Side-chain substitutions in a nanobody against an Alkalibacillus nucleotidyltransferase

The target is a nucleotidyltransferase from Alkalibacillus, or possibly one domain of it: MDSSKELRWKQRFDTFEQSFLMLAQYSEEIFEDDLEKAGFIHMFEVALEHGLNTIIDYLDAKNGVEVSSHRQAIKESAQYEFIANEQDWMKALNRQNLTHYIHTKKVIEQLVVDIQGQYYEQLKHFYVTLKEEKAS

The starting binder is a nanobody of 120 residues: EVQLVESGGGLVQPGGSLTLSCAASGSTDNISFMAWYRQAPGKKRELVAGIFSEVDILYMDSVKGRFTISRDNAKNSVYLQMNSLRAEDTAVYYCAAIADVYIAFDWLYWGQGTLVTVSS

Folding the sequences together gives this model.
């Protein structure tokens, strides 16, 4: 176990924690306009990115596994307890990336609903599980 | 680089069917999304259907129930089965793909287009 790699994923996790707790404040919020929805989606994008970067560093620290993408990070981490549902993580990444190319009202509104539902539940499980591991 | 080549376009009568095919070549290992767009004369290009996986598919409302998108990852190909075709489906159909370029970046690639004409 490389102690510098262990420190690195824990520091990445602290950055994830900050963004996740900010997102969590709005997990049950009802958004009235497109600006609010865009802001919420951005909060989710930031939290998801930090979570995925935490996973990358975690895999390197635990197994020496080096991944070349966030998608590969999800695939390589599927057996760990902190990933409750690989398909929800994959869908979250896919649908978030889709907003770079498709901005229809329906795509955006469905993304807000899914963020507040299954994607938030995945990030929350990830948070609780790794927070406990980081403390041990 | 990803290169996309469409085929299967043509002239068909209303109520008829066509299957469009698109083969991806080049750096295809990181293709996450494949899709069909269309552009009718004088209109903006619009998404028709897209597929991430068999359980993560999207369709525009006007084609739901009539069009089916499918993907063969082994062949890096995407297909659009178009049934119950209508005159308003007349357009140039474009294959598109999103591929991961960097750890946090992606890029959208386009094919050359294939013409579908629905006419009596």
């Amino acid at each position: 176990m490389d102690s510098s790699k262990e420190l690195r994923w824990k520091q990445r996790f602290d950055t994830f924690e900050q963004s996740f707790l900010m997102l969590a404040q709005y997990s049950e919020e009802i958004f009235e306009d497109d600006l609010e929805k865009a802001g919420f989606i951005h909060m989710f994008e930031v939290a998801l990115e930090h979570g995925l970067n935490t996973i990358i560093d975690y895999l390197d620290a635990k197994n020496g596994v080096e991944v070349s993408s966030h998608r590969q990070a999800i695939k390589e981490s599927a057996q760990y307890e902190f990933i409750a549902n690989e398909q929800d993580w994959m869908k979250a990444l896919n649908r978030q990336n889709l907003t770079h190319y498709i901005h229809t009202k329906k795509v955006i509104e469905q993304l807000v609903v899914d963020i507040q539902g299954q994607y938030y539940e995945q990030l929350k499980h990830f948070y609780v599980t790794l927070k406990e591991e980081k403390a041990s | 680089e990803v290169q996309l080549v469409e085929s299967g376009g043509g002239l068909v009568q209303p109520g008829g069917s066509l299957t469009l095919s698109c083969a991806a070549s080049g750096s295809t290992d990181n293709i996450s999304f494949m899709a069909w767009y269309r552009q009718a004369p004088g209109k903006k290009r619009e998404l028709v259907a897209g597929i991430f996986s068999e359980v993560d598919i999207l369709y525009m409302d006007s084609v739901k129930g009539r069009f089916t998108i499918s993907r063969d990852n082994a062949k890096n190909s995407v297909y659009l089965q178009m049934n119950s075709l209508r005159a308003e489906d007349t357009a140039v159909y474009y294959c598109a793909a999103i591929a991961d370029v960097y750890i946090a970046f992606d890029w959208l690639y386009w094919g050359q287009g294939t013409l579908v004409t629905v006419s009596s």

The site is mostly helical. One stretch of the target presents Lys91, Asn94, Arg95, Asn97, Leu98, His100 and Tyr101, followed by Ile102 in a loop and Lys106 beyond it. A second patch joins target Ile56, loop residues Val67 to Ser69, and helical His70 and Arg71. The binder meets these surfaces with its three variable loops, CDR1 to CDR3, and part of its framework. Numbering is sequential along each chain and follows no antibody scheme. All structures and effects on binding described here are computed rather than measured.

For the mutant Asp56Tyr + Ile103Leu, predicted affinity is lower than that of the starting design, which serves as the first running best. Binder Asp56 originally forms a salt bridge with target Arg95 and lies against Lys91, while binder Ile103 rests on target Ile56, Ser68 and Ser69. The mutant cannot be placed reliably on the target, so either the lost charge or the altered branching could be responsible.

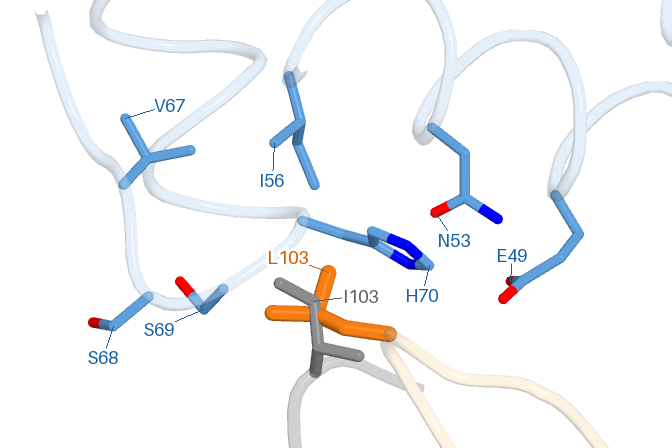
Ile103Leu near target Ile56 and Val67 to His70, with the old side chain gray, the new one orange and target residues blue. Each close-up shows one of several predicted models, with close polar atoms joined by dashes; the text goes by what most predictions agree on, which may be fewer bonds.

The verdict on Phe52Leu + Trp107Pro is a predicted loss. Binder Phe52, in CDR2, covers target Asn94 and Leu98, whereas Trp107, in CDR3, only grazes target Tyr101. Leucine offers less surface than the ring and proline restricts the backbone, but without a dependable model of the complex both explanations remain conjecture.

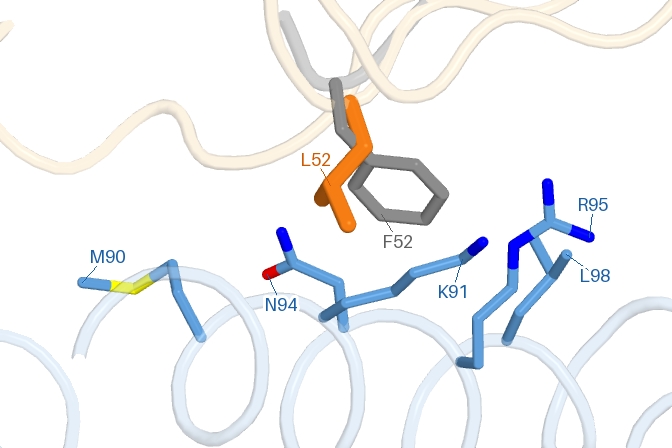
Phe52Leu, laid onto the earlier design's pose, near target Asn94, Arg95 and Leu98.

As a variant of the running best, Phe52Asn + Ile57Glu is expected to be a weaker binder. A small polar amide replaces the ring over target Leu98, and an acid replaces a CDR2 residue that hardly reaches target Arg95. No trustworthy pose emerges. Losing the aromatic surface may be costly, although it is again only part of the change.

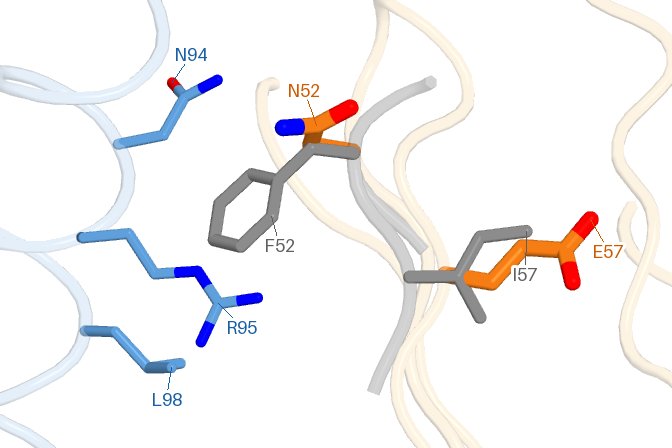
Phe52Asn + Ile57Glu, laid onto the earlier design's pose, beside target Asn94, Arg95 and Leu98.

Computed affinity following Leu58Thr + Asp106Phe turns out lower. Binder Leu58 is marginal, brushing target Arg95 and Leu98, but Asp106 in CDR3 lies against target Tyr101 and hydrogen-bonds to it through both backbone and side chain. A phenyl ring may be too bulky here, though the mutant's own contacts are uncertain.

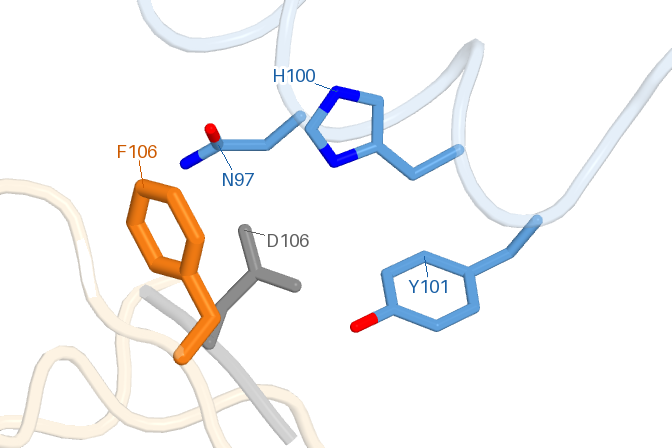
Asp106Phe beside target Asn97, His100 and Tyr101.

With Asp100Glu + Trp107Glu in place, the nanobody is predicted to bind better. Binder Asp100 forms a salt bridge with target Arg71; glutamate, one methylene longer, instead lies along target Ser69 and hydrogen-bonds to the backbone of His70. Binder Glu107 makes no lasting contact. Elsewhere, binder Asp56 gains a hydrogen bond to target Asn94, while binder Asp106 loses its packing and side-chain bond with target Tyr101. The longer reach at position 100 is a plausible cause, but the substitutions are not separated. Both are carried forward.

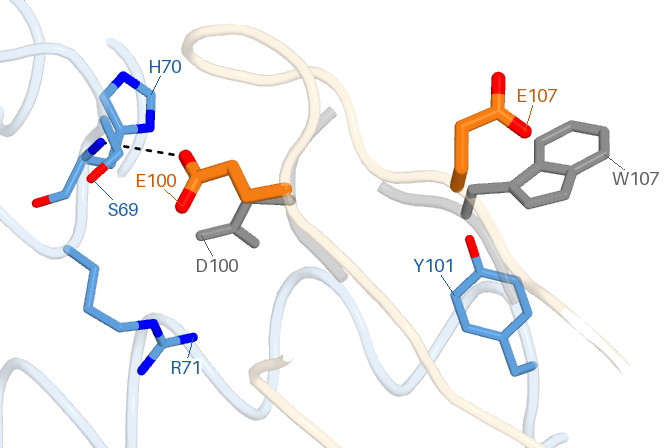
Asp100Glu + Trp107Glu with target Ser69, His70, Arg71 and Tyr101.

For Ile98Met + Glu100Ser, predicted affinity falls below that of the new running best. In CDR3, Ile98 sits against target Tyr101 and Glu100 reaches target Ser69 and His70. Serine is probably too short to do the same, and methionine is more flexible than isoleucine, but the complex is too uncertain to confirm either effect.

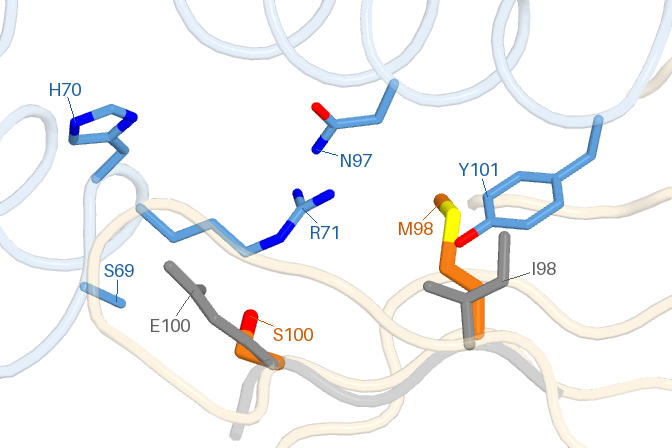
Ile98Met + Glu100Ser with target Ser69, His70, Asn97 and Tyr101.

The verdict on Val55Gly + Ala104Gly is a large predicted gain. Val55, in CDR2, only skims target Gln87 and Lys91, and its replacement has no stable partner. Position 104, in CDR3, remains at the fringe of target Glu49 and His70. These local contacts do not explain the result, but others shift. Binder Asn30 gains a hydrogen bond to target Ser69, and binder Ser32 and Phe33 settle against target Asn94 and Ile102, respectively. Meanwhile binder Phe52 and Asp56 give up contacts with target Asn94, and Asp56 also with Lys91. Glycine permits backbone angles that other residues resist, so the loops may be reseating in a way that brings CDR1 closer. This mutant becomes the running best.

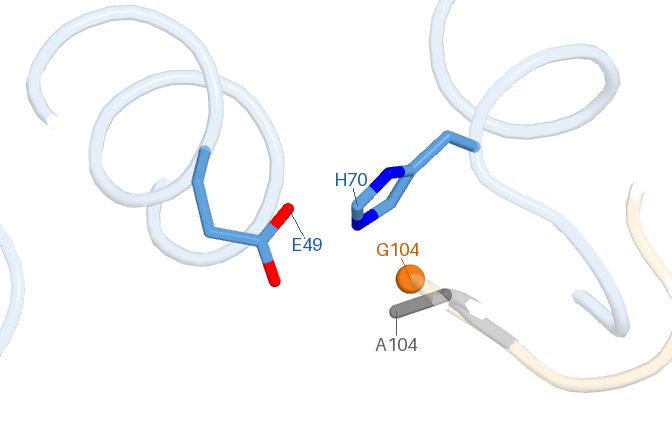
Ala104Gly near target Glu49 and His70.

As a variant of the running best, Asp106Val is a stronger binder by prediction. Before the change, the aspartate hydrogen-bonds to target Asn97 and leans on Tyr101. Valine keeps the backbone hydrogen bond to Tyr101 and fits against target Asn97 and His100. Binder Ser32 also gains hydrogen bonds to target Arg71, Asn94 and Asn97, although binder Leu58 parts from target Val107. Here the credit belongs to a single substitution, perhaps because a compact nonpolar group costs less to bury than a carboxylate. Val106 is retained.

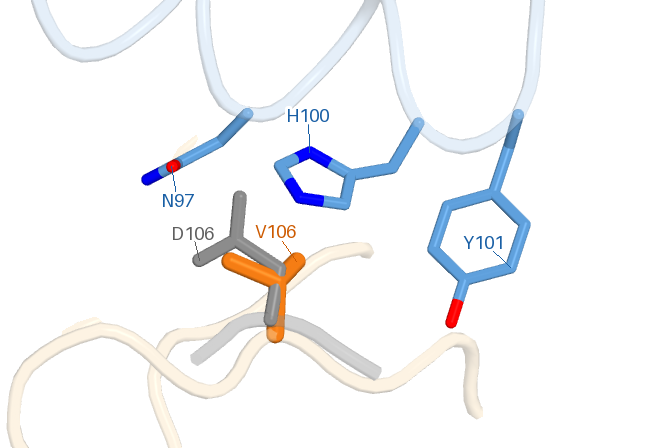
Asp106Val beside target Asn97, His100 and Tyr101.

Modelled affinity following Glu100Thr turns out far lower. Glutamate lies across target Ser69 and His70 and bonds to the His70 backbone, whereas threonine finds no consistent partner. The hydrogen bonds of binder Ser32 to target Arg71, Asn94 and Asn97 disappear too, and new contacts from binder Tyr37 and Leu58 do not compensate. This isolated change suggests that a short, branched, neutral side chain cannot anchor this part of CDR3.

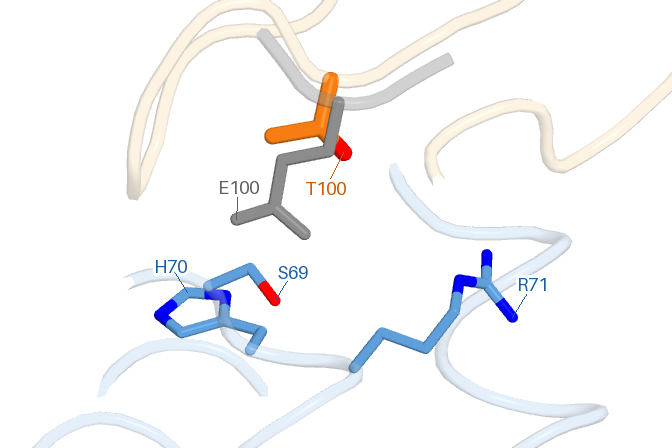
Glu100Thr near target Ser69, His70 and Arg71.

With Phe33Ala + Glu107Ala in place, the nanobody is expected to bind worse. The Phe33 ring in CDR1 spans target Leu98 and Ile102, while alanine scarcely reaches Leu98. Binder Ser53 also loses its hydrogen bond to target Arg71. Since binder position 107 stays peripheral with either residue, the lost hydrophobic cover is the likelier cause.

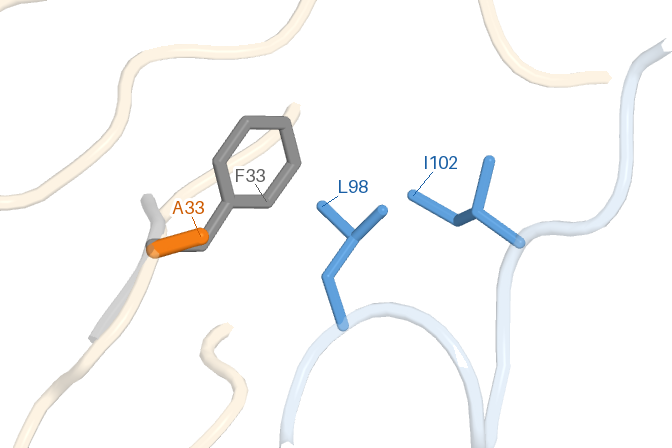
Phe33Ala beside target Leu98 and Ile102.

For Ser32Lys + Glu100Tyr, predicted affinity is far below that of the running best. Lysine still touches target Asn94, but trades the serine's hydrogen bonds for a bond to the backbone of target Gln96. Tyrosine leaves target Ser69 and His70 for Leu93. Binder Asn30 and Ser53 lose their bonds to target Ser69 and Arg71, respectively. Both larger side chains thus find partners, apparently at the expense of a better arrangement.

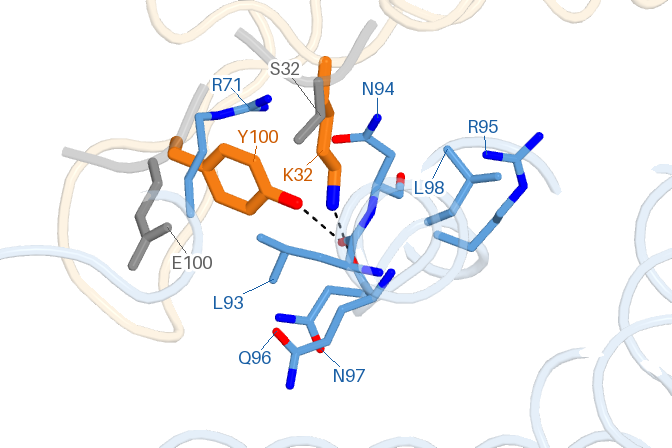
Ser32Lys + Glu100Tyr with target Arg71 and Leu93 to Leu98.

The verdict on Ser32Asp + Phe105Arg is a large predicted loss. Binder Asp32 forms a salt bridge with target Arg71 and keeps the serine's hydrogen bond to Asn97, though not that to Asn94. Neither residue at binder position 105 engages the target steadily. In CDR3, Ile98 slips off target Asn97 and Leu108 loses its backbone bond to target Tyr101. Burying the acid may cost more than the salt bridge repays, or the arginine may disturb its loop.

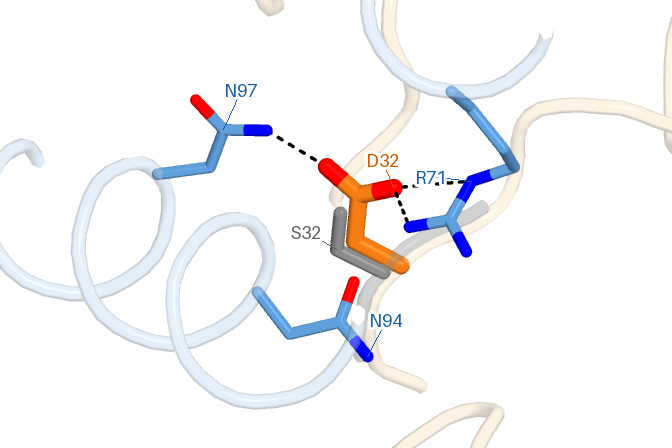
Ser32Asp among target Arg71, Asn94 and Asn97.

As a variant of the running best, Asn30Asp + Phe33Ala is computed to be a weaker binder. Aspartate preserves the hydrogen bond from position 30 to target Ser69, but alanine leaves target Leu98 and Ile102 without the ring. Binder Ser32 loses its bonds to target Asn94 and Asn97, and binder Ser53 its bond to Arg71. The ring may therefore help to position nearby polar groups.

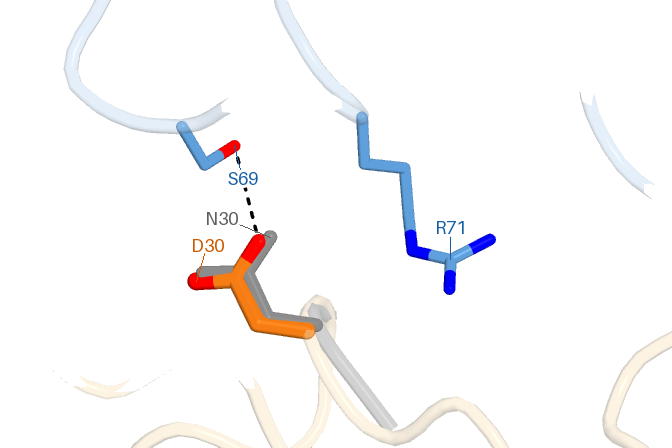
Asn30Asp near target Ser69 and Arg71.

Predicted affinity following Glu54Arg + Ile103Asp turns out far lower. Glu54, in CDR2, lies against target Lys91, hydrogen-bonds to Asn94 and pairs with Arg95. Binder Ile103 nestles against target Ile56 and Val67 to His70. The mutant has no reliable pose, but chemistry argues against both substitutions: one brings positive charge to a basic patch, and the other puts a carboxylate where a hydrocarbon fits closely.

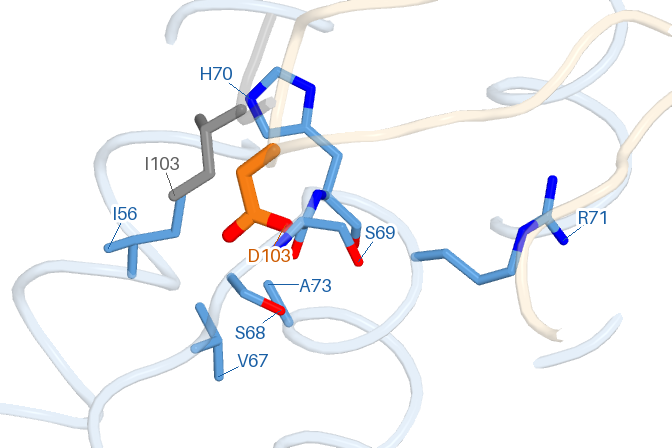
Ile103Asp, laid onto the earlier design's pose, near target Ile56 and Val67 to Arg71.

With Phe52Lys + Glu100Asn in place, the nanobody is predicted to bind far worse. In the running best, Phe52 rests on target Asn94, Arg95 and Leu98, so lysine would remove a flat surface and approach a like charge. Asparagine lacks the reach and charge that glutamate brings to target His70. These are inferences from the old contacts, as the new complex is poorly defined.

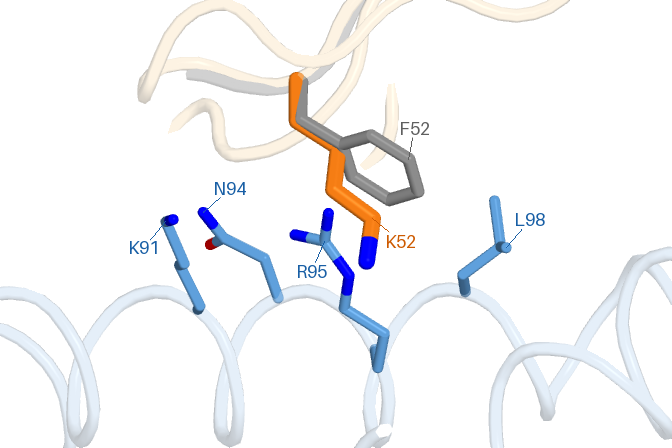
Phe52Lys, laid onto the earlier design's pose, near target Lys91, Asn94, Arg95 and Leu98.

For Phe33Ala + Glu54Asp, computed affinity is lower than that of the running best. The shorter acid maintains the contacts with target Lys91, Asn94 and Arg95. Alanine again fails to replace the ring on target Leu98 and Ile102, and binder Ser32 and Ser53 again lose hydrogen bonds. Phe33Ala has now accompanied a loss with three different partners, which implicates it without isolating it.

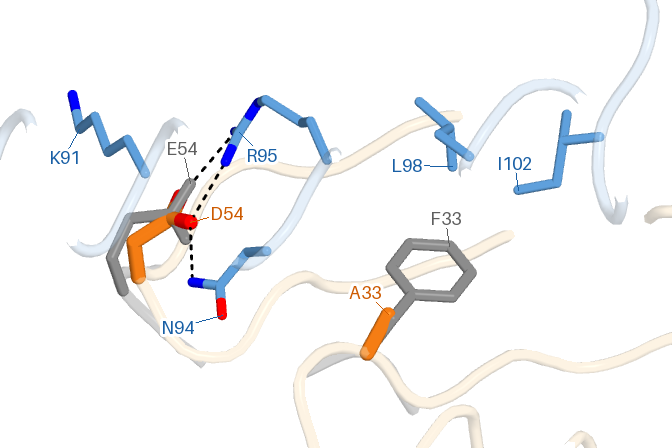
Phe33Ala + Glu54Asp with target Lys91, Asn94, Arg95, Leu98 and Ile102.

The verdict on Ile31Tyr + Glu100His is a predicted loss. Ile31, in CDR1, makes only glancing contact with target Arg71, and tyrosine makes none that persists. Histidine abandons target Ser69 and His70 for Leu93, as tyrosine does at position 100, while binder Asn30 and Ser32 lose hydrogen bonds. Rings seem poorly suited to the place that glutamate occupies.

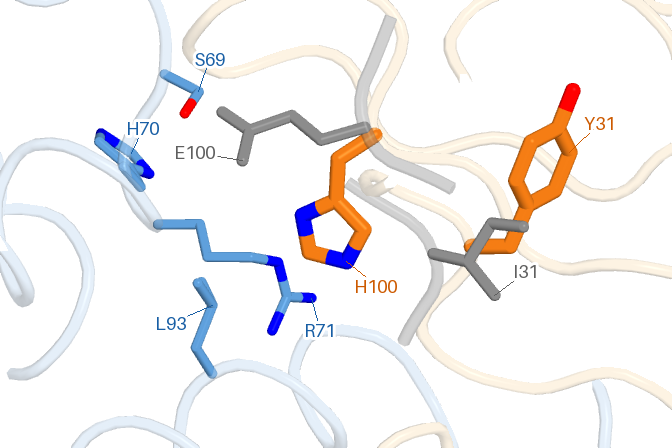
Ile31Tyr + Glu100His with target Ser69, His70, Arg71 and Leu93.

As a variant of the running best, Ser53Asp + Ile98Leu is expected to be a much weaker binder. In CDR2, aspartate turns the serine's hydrogen bond with target Arg71 into a salt bridge and keeps the bond to Asn94. Leucine meets target Asn97, Leu98 and Tyr101 just as isoleucine does. These direct contacts do not account for the loss. Binder Ser32, however, lets go of target Arg71 and Asn94, so the new acid may compete with it for the same partners.

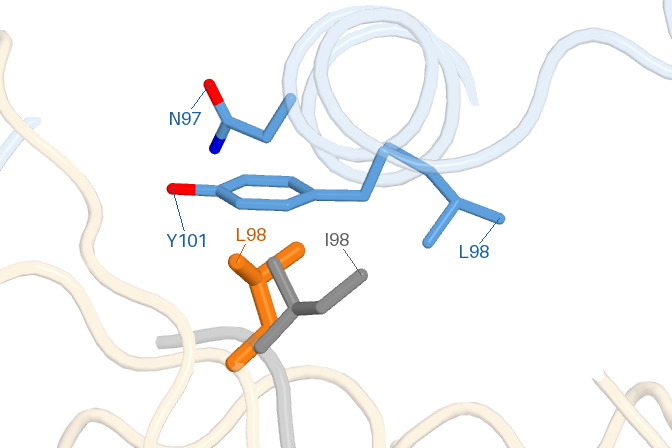
Ile98Leu beside target Asn97, Leu98 and Tyr101.

The best design overall carries Val55Gly + Asp100Glu + Ala104Gly + Asp106Val + Trp107Glu. It is predicted to bind far better than the start, and its interface is modelled with confidence. Its sequence is: EVQLVESGGGLVQPGGSLTLSCAASGSTDNISFMAWYRQAPGKKRELVAGIFSEGDILYMDSVKGRFTISRDNAKNSVYLQMNSLRAEDTAVYYCAAIAEVYIGFVELYWGQGTLVTVSS

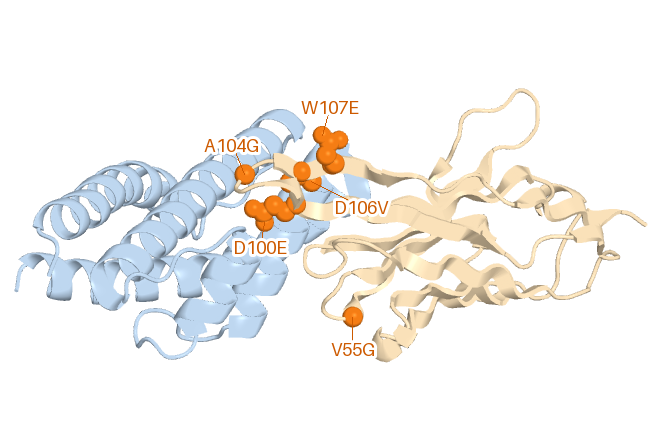
The whole final complex, with the target pale blue, the binder pale orange and the side chains that differ from the start as orange spheres.

Taken together, the predictions favor a binder that covers target Leu98 and its neighbors with nonpolar side chains: aromatic rings at binder positions 33 and 52, and isoleucine at 98. A compact valine at 106 suits target Asn97 and His100, while the backbones of binder Val106 and Leu108 hold target Tyr101. At the second patch, they favor Ile103 against target Ile56 and the adjacent loop, and a long, slender glutamate at 100 to reach the backbone of target His70.

Around this core, small neutral serines at binder positions 32 and 53 share target Arg71 and Asn94, and binder Asn30 bonds to target Ser69. Acids at binder positions 54 and 56 face target Arg95, and framework Asp61 pairs with target Lys106. Glycines at binder positions 55 and 104 are favored as a pair. The changes to avoid, mostly judged from paired substitutions, are removing either aromatic ring, placing a shorter or cyclic side chain at 100, charging positions 32, 53 or 103, and bringing positive charge toward target Arg95. Even a new salt bridge should be weighed against the hydrogen bonds that are lost around it.